Scientist: What surface of the target does this minibinder cover?

Colleague: It covers a patch of phosphoheptose isomerase where helix ends, loops and a strand meet, mixing charged side chains with exposed backbone. The structures and binding effects here are all computed predictions, not experimental results.

Scientist: The target sequence is MDLDEYAPWLESQVDESVAVHEAVRDQLPVVLEVAATVVEAFRADRRVFFFGNGGSAADAQHWAAELSGRFYQDRPPLPAVALTTNASAVTAIANDDGYDEVFVRQLAGQAEGGDVAVGVSTSGNSTNVVRALRYGQENALVTVGVTSEGKGGMDPFCEHRIDIPSPDVARIQEGHLLCGHLLCAAVERELFGDDNSTR

The starting binder is GNEAALRRLARALEDDPALRAPRRTFLAIAADLGISPRDAERLLKAEWKRVRPSLSLERRRQLRRLFVVAGNIVKENDRARQQ

Structure prediction before any mutation:
């Protein structure tokens, strides 16, 4: 491995990440609208469901953990669920019905009107995410797409969209993580105040 | 059925266009139709899929309040029966 060859290439990727982080400022109005919706849902004894594939599956369970465990504050758990973590459910549904059905079938078994469905797809075209968001729209859930710029297959089914302006999956997912943490922070602070913050 | 539920919903929305009292509105719909809250929830769910495309985003948010209330009332009733 030649440091002189690799370093400039990696540095350019760091620069791209900084640019994506700055661009998230333009998404703050939507992040706050989503946070307000999630707060309303929790106050109404409703749930938030997160789902996505690959790195977005990691994001889904990460954000679910920030809410269902804790984030910055010592506070009660919040009802957030990732549809990506029950490997038995995912593999059984994929084997019996197809991978396109792995999120929508779980959502249909648990969701109620007024719940929030957060579908994460960097391309905006992941069929299993699209199908779950469509189900949410048809069943009076609030639907949130976490994706990139441009129109994809999920667009007609999203009441809200958080869009990261990059063509690179890695940069998009870095922007998603920032937005997800900002969302969790805003939800936590609105529900519980800032007196217990560790930051 | 569904047509009667839609007429009752339309009347309720004329009286409270912002749907500021969704629990009262939902119970009034169920009472006017002479059906249980559970059956009223089921009818409203069936109509949501059909009518949603013609509704503004703000109207969809307002009407979603009925589904939250309906689900809560049904859960409250189920808990009371299990006592």
């Amino acid at each position: 491995m030649d440091l002189d060859e690799y370093a400039p290439w990696l540095e350019s990727q760091v620069d791209e990440s900084v640019a994506v982080h700055e661009a998230v400022r333009d998404q703050l109005p939507v992040v706050l609208e989503v946070a307000a919706t999630v707060v309303e849902a929790f106050r109404a004894d409703r749930r938030v469901f997160f789902f996505g594939n690959g790195g977005s599956a990691a994001d889904a369970q990460h954000w679910a953990a920030e809410l269902s465990g804790r984030f910055y504050q010592d506070r009660p758990p919040l009802p957030a669920v990732a549809l990506t973590t029950n490997a038995s459910a995912v593999t059984a549904i994929a084997n019996d019905d197809g991978y396109d059905e792995v999120f929508v079938r779980q959502l249909a078994g648990q969701a109620e009107g007024g719940d929030v469905a957060v579908g994460v797809s960097t391309s905006g075209n992941s069929t299993n995410v699209v199908r779950a968001l469509r189900y949410g729209q048809e069943n009076a859930l609030v639907t949130v797409g976490v994706t990139s710029e441009g129109k994809g297959g999920m667009d007609p089914f999203c009441e809200h969209r958080i869009d990261i302006p990059s063509p690179d999956v890695a940069r998009i997912q870095e922007g998603h993580l920032l937005c997800g943490h900002l969302l969790c922070a805003a939800v936590e602070r609105e529900l519980f105040g800032d007196d217990n913050s560790t930051r | 059925g569904n047509e009667a539920a839609l007429r009752r919903l339309a009347r309720a929305l004329e009286d409270d266009p912002a749907l500021r009292a969704p629990r009262r509105t939902f119970l009034a719909i169920a009472a006017d139709l002479g059906i249980s809250p559970r059956d009223a929830e089921r009818l409203l769910k069936a109509e949501w899929k059909r009518v949603r495309p013609s509704l503004s985003l703000e109207r969809r948010r307002q009407l979603r309040r009925l589904f939250v209330v309906a689900g809560n009332i049904v859960k409250e009733n189920d808990r009371a029966r299990q006592q």

How do they fit together?

Colleague: On the binder's third helix, Trp48 lies against the target's Glu138, Asn139 and Ala140 and hydrogen-bonds to the backbone of Gln137, with binder Lys49 and Arg52 alongside. The fourth helix reaches from the target's Glu159 across to its Arg46 and Glu112. Each new design is built on the working design, the best so far, and compared with it.

Scientist: Is binding impaired by R64K with R65Q?

Colleague: Yes, severely, the prediction says. On the fourth helix, Arg64 rests against the target's Gly114, Ala140, Leu141 and Val142, hydrogen-bonds to the Ala140 backbone and forms a salt bridge with Glu159. Arg65 only grazes the target's Glu40. The mutant has no reliable placement. Lysine keeps the charge but lacks arginine's broad guanidinium group, which may matter, though both mutations are suspects.

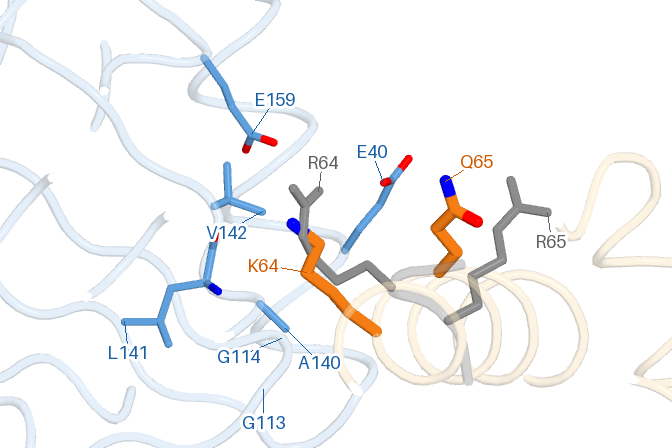
R64K and R65Q near target Glu40, Ala140 and Glu159, with old side chains gray, new ones orange and target residues blue. Each close-up shows one of several predicted models, with close polar atoms joined by dashes; the text follows the consensus of the predictions, so the two can differ.

Scientist: I'm deciding whether to order N72S with K75E. Does it bind better or worse?

Colleague: Much worse; predicted binding collapses. Further along that helix, Asn72 hydrogen-bonds to the target's Arg46, while Lys75 sits near that like charge and pairs with the target's Glu112. No trustworthy complex emerges. Serine may be too short to reach, and glutamate would repel Glu112.

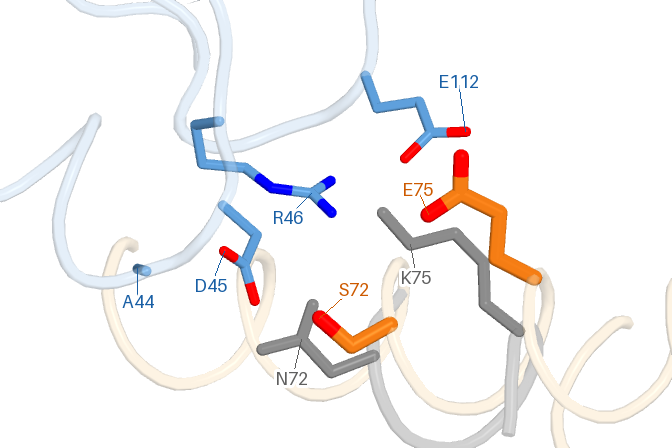
N72S and K75E beside target Arg46 and Glu112.

Scientist: What does N72M do to binding?

Colleague: Decline, and a large one, as modelled. Methionine cannot replace the amide's hydrogen bond to the target's Arg46, and the binder finds no settled position. This mutation comes alone, so position 72 itself matters, probably through that polar contact.

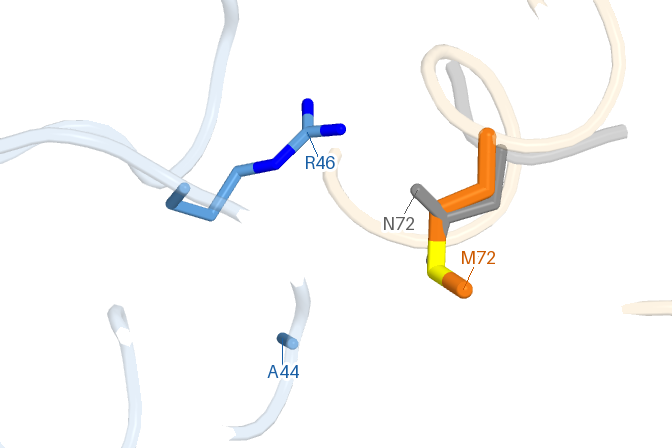
N72M beside target Ala44 and Arg46.

Scientist: Does L57K with R64M still hold onto the target as well?

Colleague: No, it is predicted to hold far less well, with no dependable docking. Leu57, on the fourth helix, leans on the target's Glu159. Lysine there might pair with that acid, but methionine at 64 gives up arginine's charge and hydrogen bonding. Their separate effects are unknown.

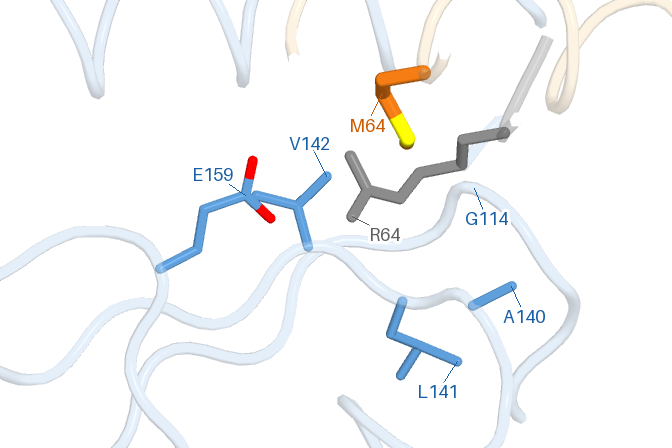
R64M among target Gly114, Ala140, Val142 and Glu159.

Scientist: Judge R64S with K75Y: does binding drop?

Colleague: Yes, the computed drop is steep, and the binder's placement becomes uncertain. The design removes the positive charges that pair with the target's Glu159 and Glu112, and serine is too small to cover Arg64's footprint. Either change could be responsible.

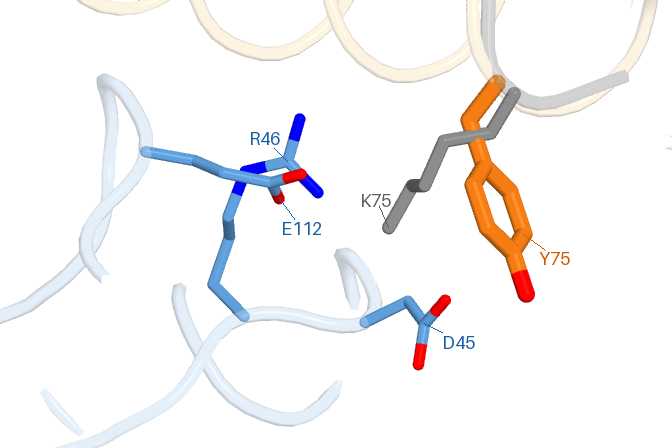
K75Y near target Arg46 and Glu112, with the variant laid onto the earlier design's pose.

Scientist: Is the effect of R61M on affinity positive, negative or null?

Colleague: Strongly negative, in the prediction. Arg61, on the fourth helix, merely brushes the target's His160, yet with methionine there is no credible binding arrangement. That faint contact doesn't explain so large an effect.

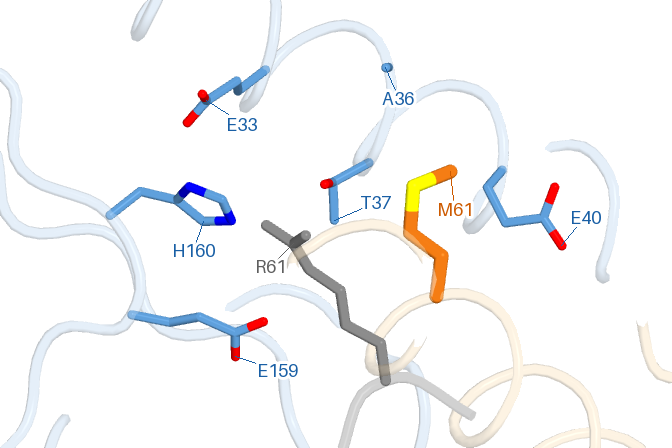
R61M near target Glu40, Glu159 and His160.

Scientist: Is binding impaired by R61S?

Colleague: Not at all; it's predicted to be enhanced. Where arginine brushed the target's His160, serine just skims its Glu40. The contacts explain little, but perhaps a small polar residue suits this acidic rim better than a long side chain, whether arginine or methionine. R61S joins the working design.

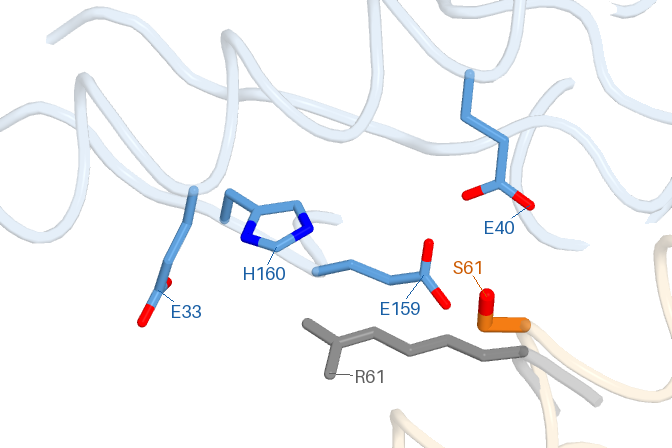
R61S near target Glu40 and His160.

Scientist: Would R52Y with R64A be a better or worse binder to order?

Colleague: Far worse, by prediction, with no convincing fit. Arg52 lies against the target's Gln137 and hydrogen-bonds to it, and a rigid tyrosine ring might sit badly there. Alanine at 64 also forfeits the Glu159 salt bridge and the hydrogen bonds to the target's backbone, now at Ala140 and Leu141. The blame can't be divided.

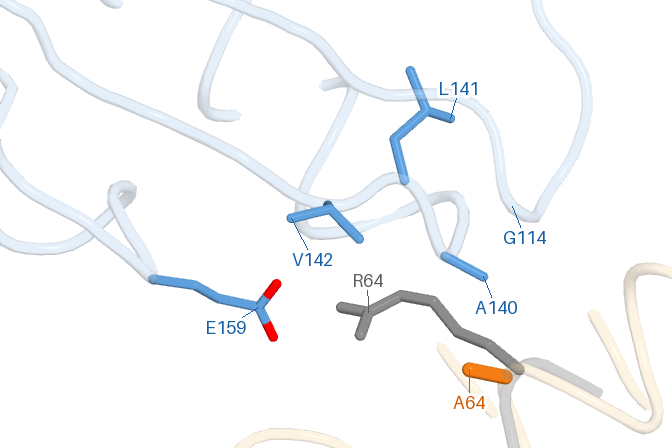
R64A near target Ala140, Leu141 and Glu159, with the variant laid onto the earlier design's pose.

Scientist: Sum up the consequence of F67M with V68I.

Colleague: A sharp predicted decline. In the middle of the fourth helix, Phe67 covers the target's Gly113 and Ala140, while Val68 presses against its Arg46 and hydrogen-bonds to it through the backbone. Both replacements stay hydrophobic, yet the binder no longer docks reliably. Shape may matter: methionine lacks the flat ring, and isoleucine adds bulk.

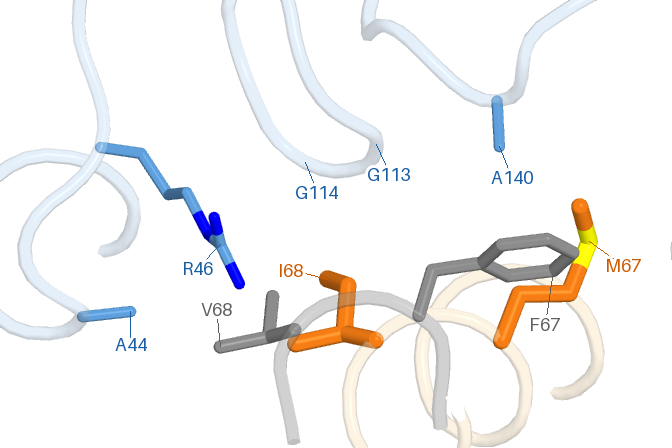
F67M and V68I facing target Arg46, Gly113 and Ala140.

Scientist: Does K49V with R52M hold on as well as before?

Colleague: Yes, and even better, as modelled. Valine takes over lysine's contact with the target's Glu138. Methionine still lies against Gln137, though without arginine's hydrogen bond. Nonpolar contact seems sufficient here, possibly because it avoids the cost of stripping water from charged groups. Neither mutation can take sole credit, and both enter the working design.

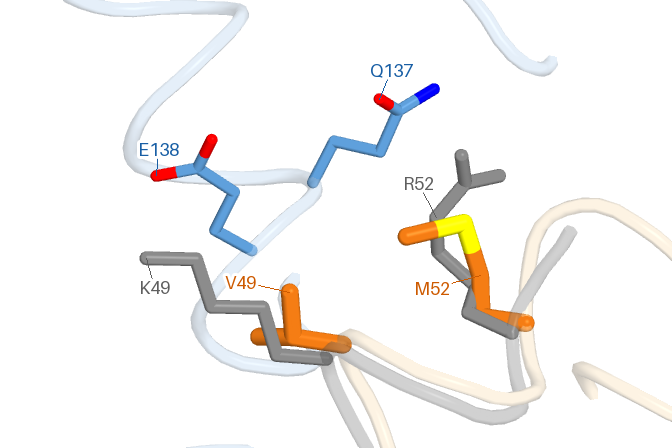
K49V and R52M against target Gln137 and Glu138.

Scientist: Judge V49A: does binding drop?

Colleague: Yes, it is expected to drop. Alanine still touches the target's Glu138, but with less surface than valine, so some nonpolar bulk probably helps. Val49 stays.

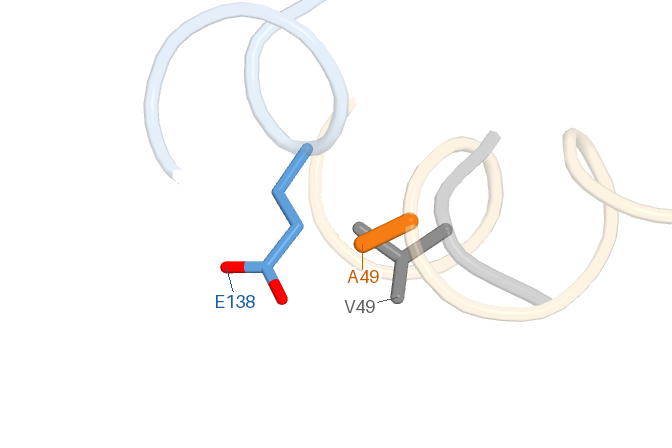
V49A beside target Glu138.

Scientist: Is the effect of R64F with R65E positive, negative or null?

Colleague: Heavily negative, in the computation, and no clear bound position remains. In the working design Arg65 forms a salt bridge with the target's Glu40, so glutamate would set acid against acid. Phenylalanine at 64 offers bulk but cannot bond to Glu159 or the Ala140 backbone. Both could contribute.

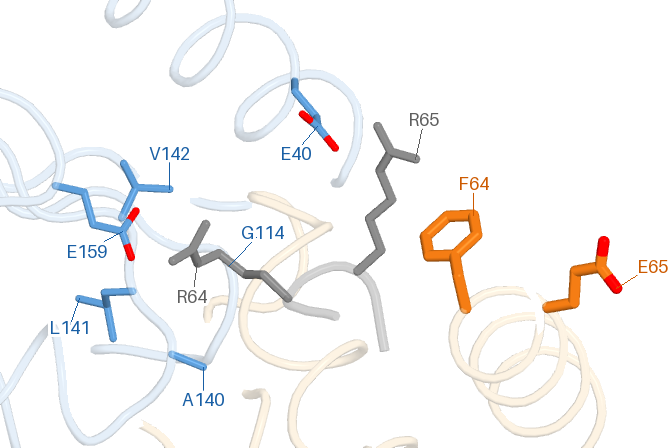
R64F and R65E near target Glu40, Ala140 and Glu159, with the variant laid onto the earlier design's pose.

Scientist: Is binding impaired by R65K?

Colleague: No, predicted binding is about the same. The salt bridge to the target's Glu40 fades to a glancing contact, so it appears dispensable, at least while the position stays positive. The working design keeps Arg65.

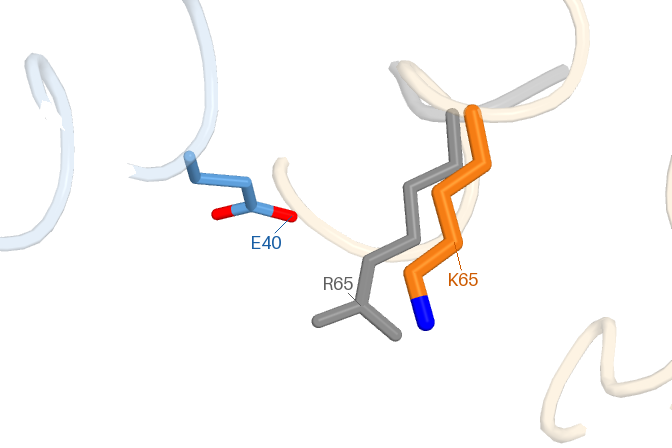
R65K beside target Glu40.

Scientist: If I order F67L with N72F, should I expect better or worse binding?

Colleague: Much worse; the modelled complex loses any reliable arrangement. Leucine replaces the ring lying on the target's Ala140, and phenylalanine cannot keep Asn72's hydrogen bond to Arg46. That fits the result for N72M, but leaves leucine's own effect open.

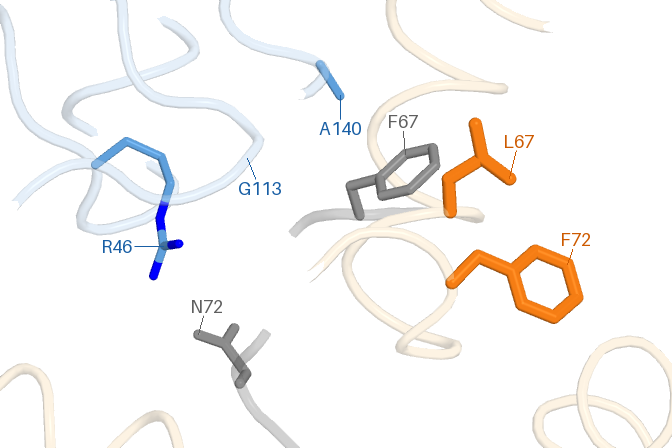
F67L and N72F near target Arg46, Gly113 and Ala140.

Scientist: Give me a word for L33P with R65K.

Colleague: Improvement, and a large one, as predicted. Position 33 lies in a binder loop and makes no lasting target contact as leucine or proline. Lys65 again only skims the target's Glu40. Elsewhere, binder Glu41 now meets the target's Glu112 and hydrogen-bonds to the Gly113 backbone, and Trp48 gains contact with Asn139. Binder Leu57 and Arg60 let go of Glu159, and Arg64 stops resting on Ala140, though it keeps the hydrogen bond.

Since R65K alone changed little, the proline or the combination is implicated. Proline may stiffen the loop and shift how the third helix sits. Both mutations go into the working design.

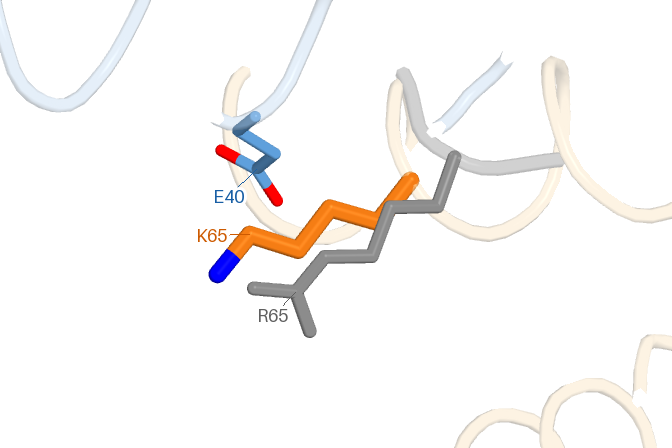
R65K next to target Glu40.

Scientist: Does E41M with R64Y still hold on as well?

Colleague: No, the predicted hold is far weaker, with no secure placement. Methionine cannot reproduce the hydrogen bond from Glu41, on the third helix, to the target's Gly113 backbone. Tyrosine lacks Arg64's charge for Glu159. Either loss could matter.

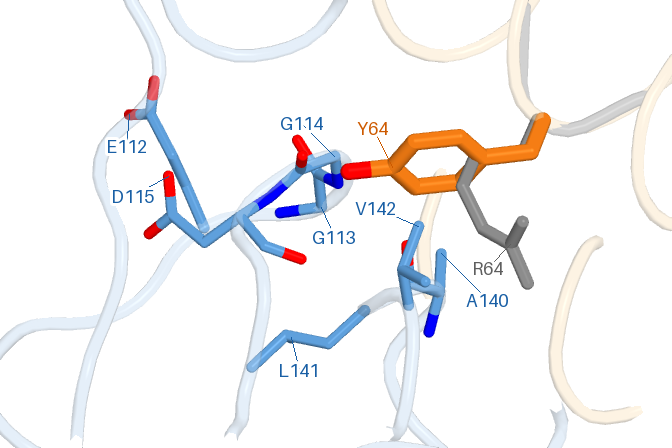
R64Y near target Gly114, Ala140 and Val142, with the variant laid onto the earlier design's pose.

Scientist: Judge E41Q with R64Y: does binding drop?

Colleague: Yes, it drops greatly in the prediction. Glutamine could in principle still hydrogen-bond to the target's Gly113, yet the docking is again unreliable. Suspicion falls on the shared R64Y, although a need for glutamate at 41 isn't excluded.

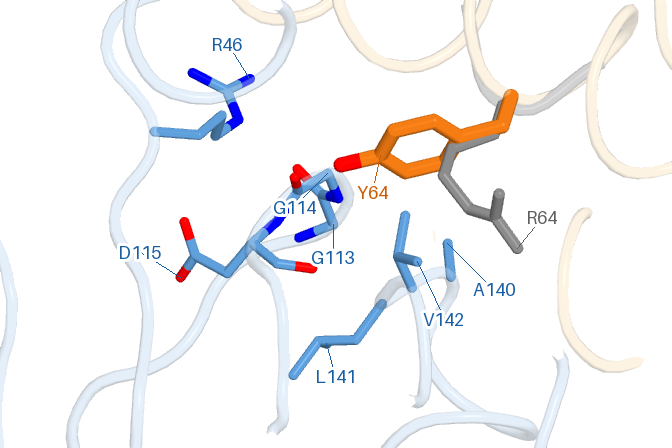
R64Y by target Gly114, Leu141 and Val142, with the variant laid onto the earlier design's pose.

Scientist: Is the effect of V68S with K75Y positive, negative or null?

Colleague: Very negative, as computed. Serine trades valine's contact with the target's Arg46 for a hydrogen bond to the Gly113 backbone. Tyrosine loses the Glu112 salt bridge and finds no lasting partner. Binder Lys45 gains a hydrogen bond to Asn139, Leu57 returns to Glu159 and Arg64 to Ala140, but Glu41 loses its contacts and Trp48 leaves Asn139. The new hydrogen bonds apparently don't repay these losses.

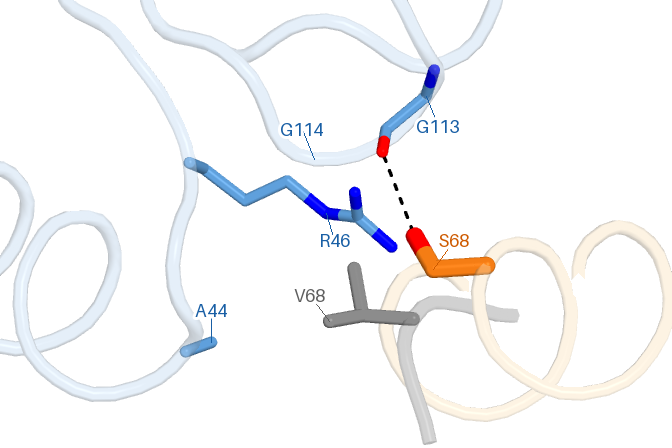
V68S near target Arg46 and Gly113.

Scientist: Which design comes out best overall?

Colleague: The one carrying L33P, K49V, R52M, R61S and R65K. It is predicted to bind far better than the start, with a confidently modelled interface. Its sequence is GNEAALRRLARALEDDPALRAPRRTFLAIAADPGISPRDAERLLKAEWVRVMPSLSLERRSQLRKLFVVAGNIVKENDRARQQ

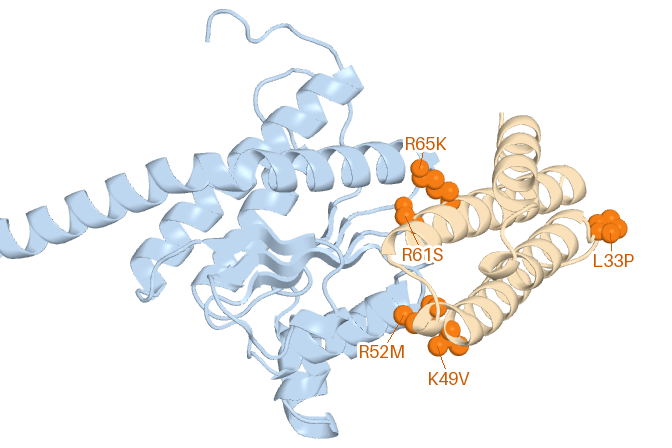
The whole final complex, with the target pale blue, the binder pale orange and side chains that differ from the start as orange spheres.

Scientist: So what does this target want from a binder?

Colleague: The predictions favor arginine at binder position 64, bridging the target's Glu159 and Ala140 backbone. Every design replacing it fares far worse, though always alongside another mutation. They favor Asn72 for hydrogen bonds to the target's Arg46 and the Ala44 backbone, and Lys75 opposite Glu112. Between these, Phe67 and Val68 supply close nonpolar contact.

On the third helix, the favored design keeps Trp48, never varied, across the target's Gln137 to Ala140, with nonpolar Val49 and Met52 beside it, Lys45 on Asn139 and Glu41 reaching the Gly113 backbone. At the margins, it has a small serine at 61, a positive residue at 65 and proline in the loop at 33. The predictions argue against hydrophobic residues at 72, methionine at 61, shrinking Val49, and giving up the positive charges that face the target's Glu159 and Glu112.